Side-chain changes in a minibinder against an Aneurinibacillus protein

The target is a DUF3055 domain-containing protein from Aneurinibacillus.

Target sequence: MEYLFDEMEEAMTRYVCLATEENRYDFSLVYSKLFQGKSFVTCLQSGKALLLCHDDLHNEEYWVSGLKVAEQDVEAMKAFFTTALPAFAPAVSQY

Starting binder sequence: SQALREVTKVLKKLLDIFQRFRANGQHLSPDEIKEFIKELQELVDILKKYGFDPVYTNHAESHLNALKKHPNDLKATQDAFAAVLLVLFVIQ

Computed backbone of the complex, before any changes:
Amino acid sequence: MEYLFDEMEEAMTRYVCLATEENRYDFSLVYSKLFQGKSFVTCLQSGKALLLCHDDLHNEEYWVSGLKVAEQDVEAMKAFFTTALPAFAPAVSQY
Amino acid sequence: SQALREVTKVLKKLLDIFQRFRANGQHLSPDEIKEFIKELQELVDILKKYGFDPVYTNHAESHLNALKKHPNDLKATQDAFAAVLLVLFVIQ
Repeated sequence: MEYLFDEMEEAMTRYVCLATEENRYDFSLVYSKLFQGKSFVTCLQSGKALLLCHDDLHNEEYWVSGLKVAEQDVEAMKAFFTTALPAFAPAVSQY
Repeated sequence: SQALREVTKVLKKLLDIFQRFRANGQHLSPDEIKEFIKELQELVDILKKYGFDPVYTNHAESHLNALKKHPNDLKATQDAFAAVLLVLFVIQ
């Protein structure tokens, strides 16, 4: 058995279950220094994970497709991520 | 599998570069940036060759192209390493 990568870190993890009119989105978000200022976001419905920061919200093809967000839910999800994701700017991230 | 072996070989090289980046205060020399671009290009080529999910392949390629355009930009380097880490965790 060979370790390709083995890191231990204390990191804040957020678990959130969101309901829209027709869908559920259950996320885990890991706020880790390892990920270069991005959060590791996992969606249980799609089985997909992405690295996202606030700046990535401009690239809707990436996160809408990658997290399989339904078209009618995109604006609500963008509002959620706007508050949940760290900004890439040098300012300190807030909880 | 052959795909896993090829991806793993390139990931090992990319992770070695990442550890040097971290050890040197988030800095790579010009030669190390050139090495990073070369190995990241190889990763993208392998992901395309074996038909991996284009969400991850296109994301890695986008950051490779940004790094080529801005090889001295710390943000471009950090984003490219984030793309490598994403591949490491989701492709395996």

All structures and binding outcomes here come from computational prediction, not from measurement.

What does V55L+K75R+L86E+L88R do to the starting binder, whose V55 lies against target Y62 and G66, K75 pairs with D55, L86 contacts L50 and L51, and L88 contacts F5? Computed binding goes down, so the start remains the working design. L55 keeps its neighbours and E86 adds hydrogen bonds to the target's L51 backbone and Y62. However, R75 loses the salt bridge and R88 only grazes F5, either of which may outweigh those bonds.

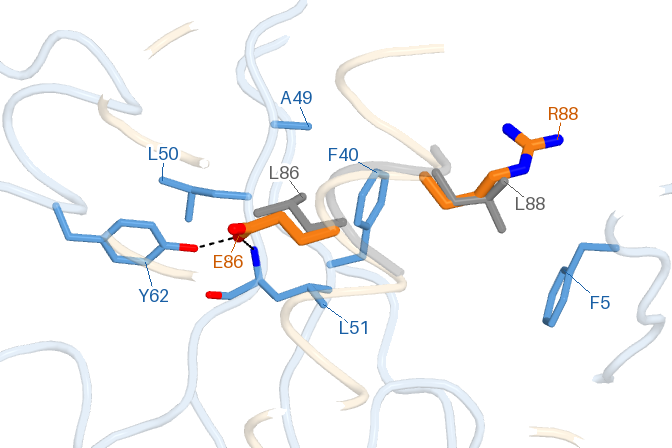
L86E and L88R near target F5, L50, L51 and Y62, with old side chains gray, new ones orange and target residues blue. Only one of the repeated predictions is pictured each time, with dashes for its possible hydrogen bonds; some don't hold up in repeat predictions, and the text doesn't count them.

How does H27F+Y56H+H59N+L86E fare? Binder H27 has no steady contact, Y56 hydrogen-bonds to the target's A49 backbone, H59 bonds to Y62, and L86 meets L50 and L51. The candidate ranks higher and becomes the working design. F27 stays off the target, H56 makes only faint contact, and N59 rests against Y62. E86 keeps leucine's contacts while bonding to the L51 backbone and Y62, a plausible but not isolated source of the gain.

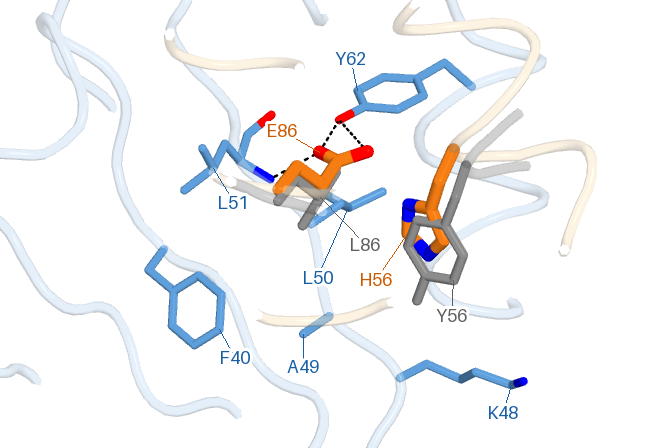
L86E and Y56H beside target A49, L50, L51 and Y62.

What follows from L15F+L85G+E86L+F89Y? Binder L15, L85 and F89 together cover target F5, L34, F35 and F40, while E86 bonds to L51 and Y62. Computed binding drops sharply, and no reliable complex emerges. Glycine strips away a hydrophobic side chain and can destabilize a helix, and leucine cannot make glutamate's bonds, but the causes cannot be separated.

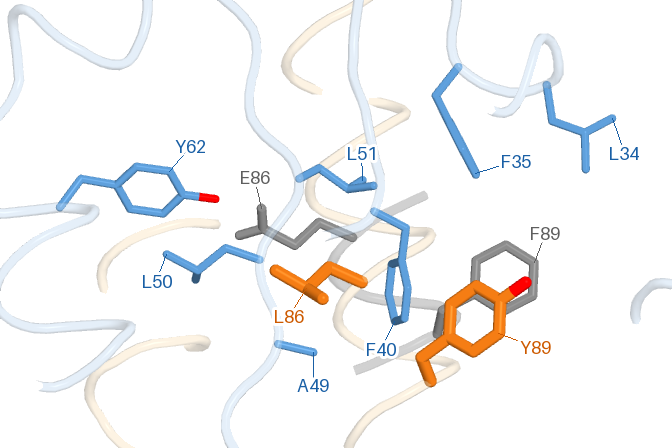
E86L and F89Y among target L34, F35, F40, L51 and Y62.

And L15F+A82S+E86K+L88Q, where binder L15 and L88 touch target F5, A82 touches K38, and E86 holds L51 and Y62? The predicted effect is strongly negative, with the binder's placement uncertain. Lysine cannot accept hydrogen bonds as glutamate does, and glutamine probably suits the F5 ring less than leucine.

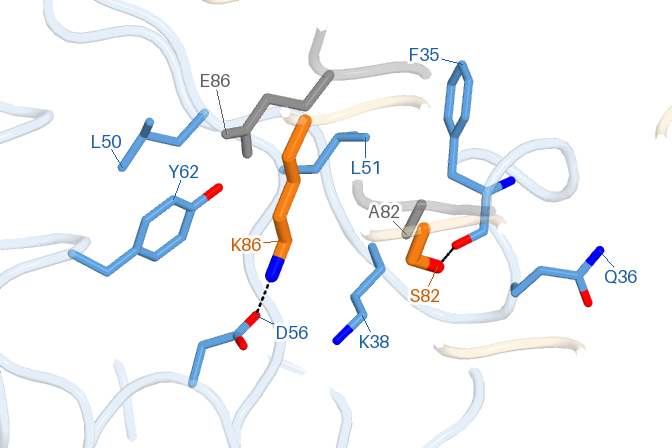
E86K and A82S near target K38, L50, L51 and Y62.

Does F21A+N59V matter, given that binder F21 just brushes target Q36 and N59 leans on Y62? Computed binding is essentially unchanged, and the working design stays. A21 has no steady contact, while V59 still meets Y62. Neither the ring at 21 nor a polar group at 59 seems essential.

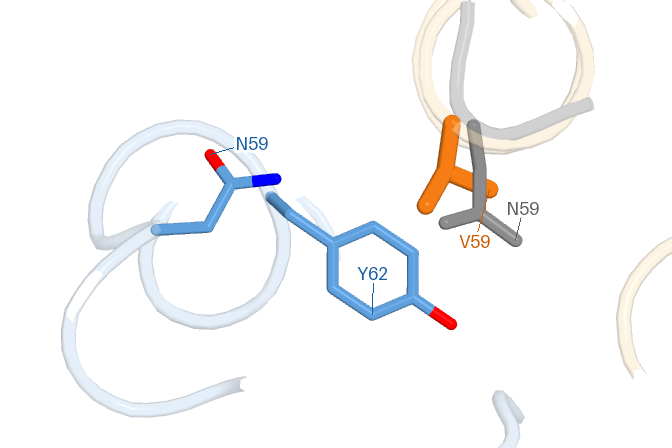
N59V on the binder, with target N59 and Y62.

What comes of H56L+V90D, when binder H56 skims target A49 and L50 and V90 sits against F40 and A49? The candidate ranks far lower. L56 makes no steady contact, and D90 bonds to the A49 backbone but leaves F40. A charge beside this hydrophobic patch may cost more than the hydrogen bond returns.

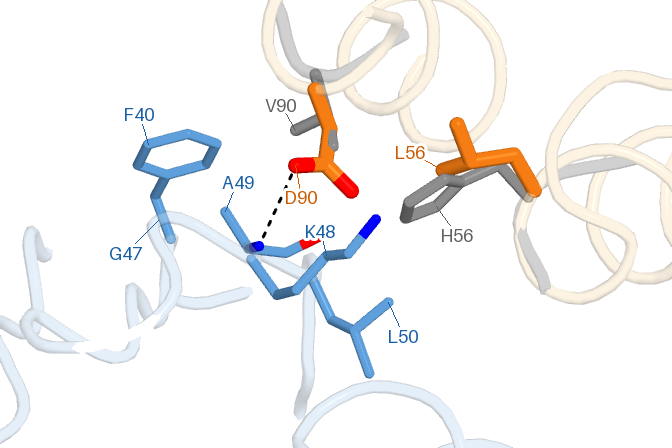
V90D and H56L near target F40, A49 and L50.

How about N59Y+L88I, replacing binder residues that touch target Y62 and F5, respectively? The ranking holds about level, and neither change is kept. Y59 still contacts Y62 and reaches target K38 and D56 with hydrogen bonds, while I88 slips off F5. A gain and a loss may cancel, or both may be minor.

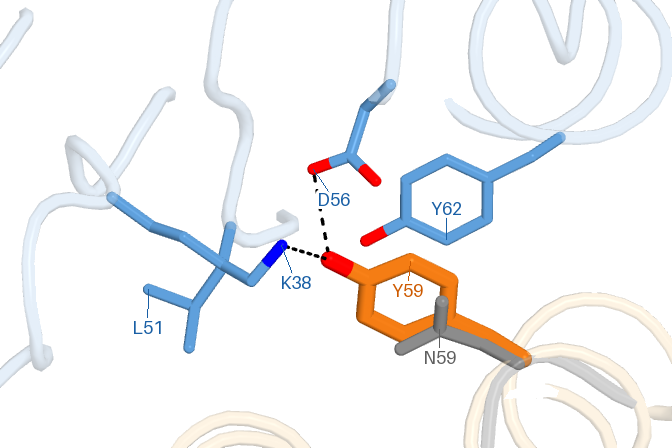
N59Y with target K38, D56 and Y62.

What is the effect of V55A+Q78T+F89W+V90L? Binder V55 contacts target Y62, S65 and G66, Q78 grazes Q36 and A89, F89 nestles among F5, L34, F35 and F40, and V90 meets F40 and A49. The set is predicted to weaken binding greatly. T78 rests on Q36 and L90 keeps valine's partners, but A55 hardly reaches the target and W89 loses L34 and F35. Alanine may be too small and tryptophan too bulky for their sites.

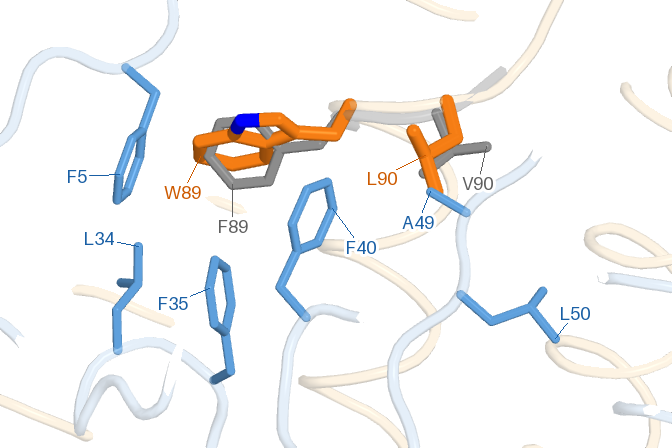
F89W and V90L among target F5, L34, F35, F40 and A49.

Where does F18Q+E86D lead, given binder F18's contacts with target L34 and Q36 and E86's bonds to L51 and Y62? Computed binding falls steeply, leaving no dependable arrangement of the chains. Aspartate keeps the charge but may be too short to reach both partners. Losing the hydrophobic ring at 18 could also be responsible.

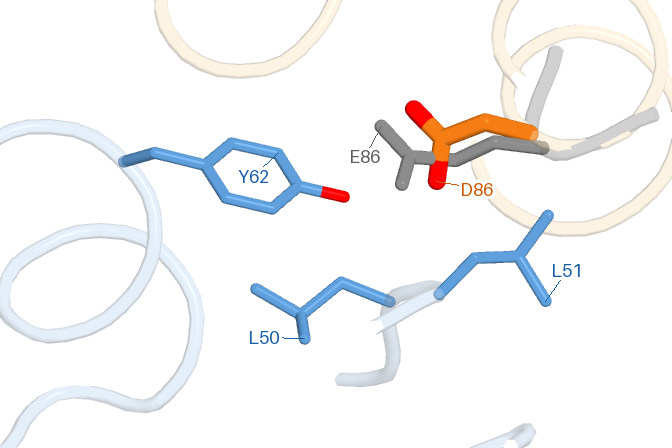
E86D beside target L50, L51 and Y62.

What happens with L15S+K75Y, where binder L15 touches target F5 and K75 forms a salt bridge with D55? The predicted effect is negative. S15 bonds to the target's L4 backbone and Y75 lies against its F88 and P90, while the binder's K12 loses its bridge to E2. The new contacts apparently do not repay the lost hydrophobic contact and charge pairs.

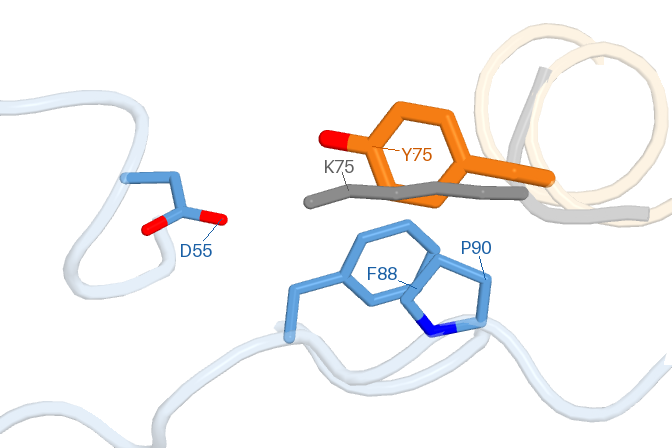
K75Y near target D55, F88 and P90.

How does L74K+K75R compare, with binder L74 making no steady contact and K75 paired with target D55? Computed binding goes up, and this becomes the working design. R75 keeps the salt bridge, K74 reaches target Q94, and binder Q26 gains a hydrogen bond to Q36. Arginine's broad charged group may suit D55 well, although the two changes are not separated here.

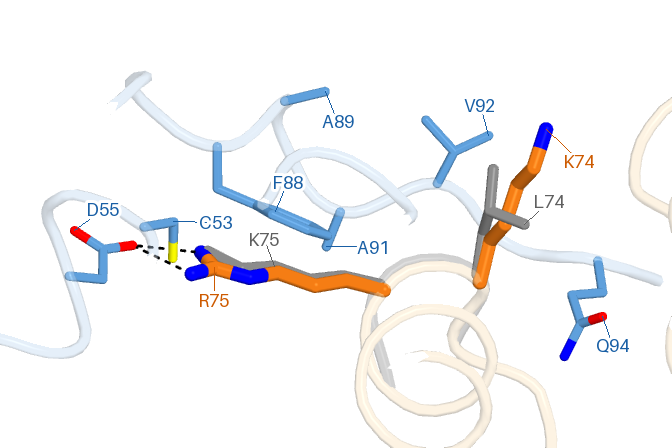
K75R and L74K with target D55 and Q94.

What about L28E+I33L+D73P+E86S? Binder L28 and I33 have no steady target contact, D73 brushes target Q94, and E86 bonds to L51 and Y62. The candidate ranks much lower and has no trustworthy bound structure. Serine is probably too short to replace glutamate, though the other changes could disturb the binder's own fold.

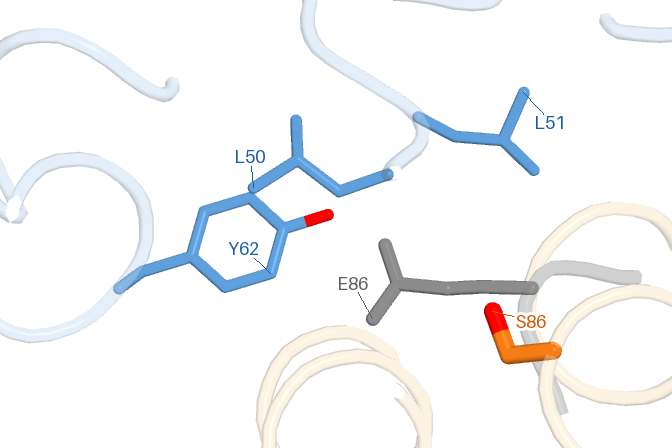
E86S near target L50, L51 and Y62.

What does F27H+K74L do, restoring starting residues where binder F27 is off the interface and K74 touches target Q94? The predicted effect is about neutral, so F27 and K74 stay. H27 makes no steady contact, L74 only skims target S93, and the Q26 hydrogen bond disappears. This suggests that R75 matters more than K74 in the earlier gain.

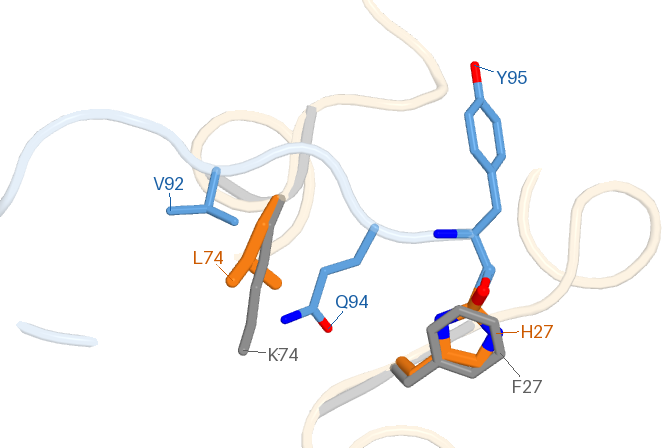
K74L and F27H, with target V92, Q94 and Y95.

How does T8R+V90T turn out, given that binder T8 touches target L4 and V90 touches F40 and A49? The pair is predicted to strengthen binding and is carried into the working design. R8 still lies against L4, and T90 keeps A49 but not F40. Elsewhere, binder E86 settles closer against Y62 and F89 loses L34. These contacts do not clearly explain the gain.

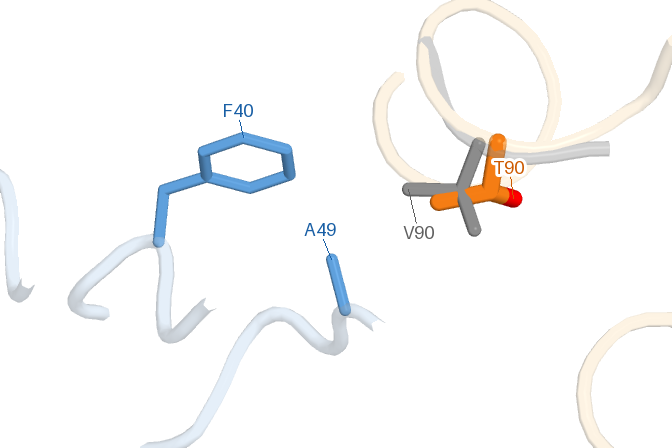
V90T beside target F40 and A49.

What results from R8Y+H56D+T57K+F89K? Binder R8 meets target L4, H56 grazes A49 and L50, T57 has no steady contact, and F89 sits among F5, F35 and F40. Computed binding goes far down, and the model cannot place the binder with confidence. Putting a charged lysine into that aromatic cluster is a likely cause, though it is not tested alone.

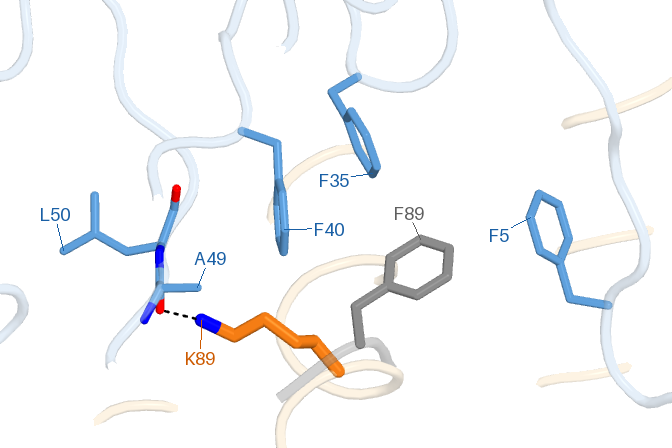
F89K among target F5, F35 and F40.

How does D79Q+L85M fare, where binder D79 forms a salt bridge with target K38 and L85 contacts L34 and F35? It ranks lower and is set aside. Q79 hydrogen-bonds to K38 and touches target F88, M85 trades L34 for F5, and binder N59 loses a hydrogen bond to Y62. A neutral amide may hold lysine less well than aspartate does, and methionine may fit less snugly.

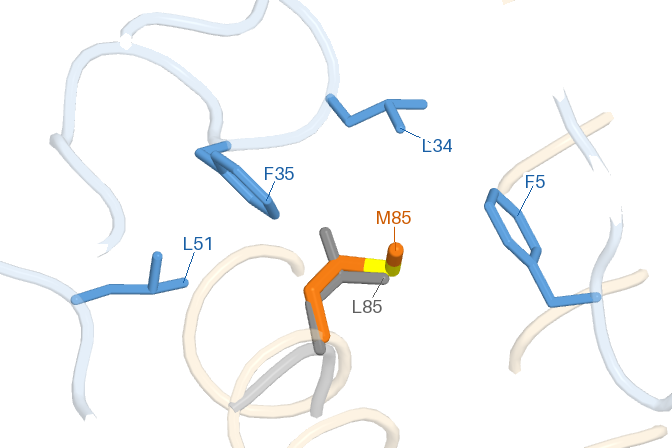
L85M with target F5, L34 and F35.

The best design overall carries T8R+H27F+Y56H+H59N+L74K+K75R+L86E+V90T. It ranks far higher than the start, and its predicted interface is confident.

Final binder sequence: SQALREVRKVLKKLLDIFQRFRANGQFLSPDEIKEFIKELQELVDILKKYGFDPVHTNNAESHLNALKKHPNDKRATQDAFAAVLEVLFTIQ

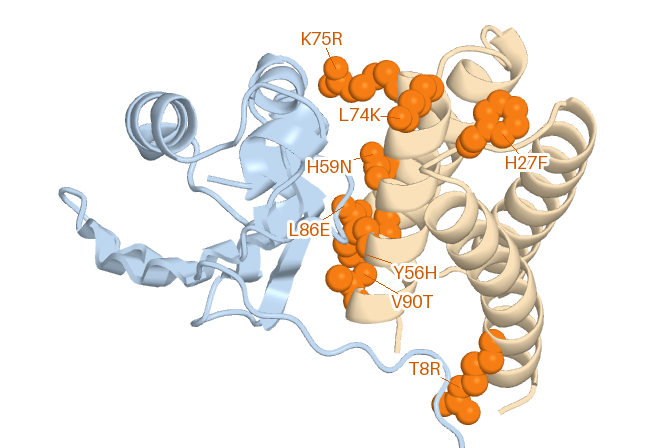
The whole final complex, with the target pale blue, the binder pale orange and side chains that differ from the start as orange spheres.

For this target, the predictions favor a hydrophobic centre built mainly from the binder's first and fourth helices. Binder L15, F18, L85, L88 and F89 cover target F5, L34, F35 and F40, while V55 in the third helix rests against Y62, S65 and G66. Beside that centre, they favor glutamate at 86, long enough to hydrogen-bond to both the target's L51 backbone and Y62. Around the rim, they favor complementary charges: binder K12 with target E2, R22 with E7, R75 with D55 and D79 with K38. Position 90 appears to suit a small uncharged residue such as threonine, and 59 accepts varied side chains against Y62.

The predictions argue against charges at 88, 89 or 90, against shrinking the hydrophobic residues or enlarging F89, against replacing E86, and against giving up the salt bridges at 75 and 79. Because these changes all come in combinations, each preference is an inference.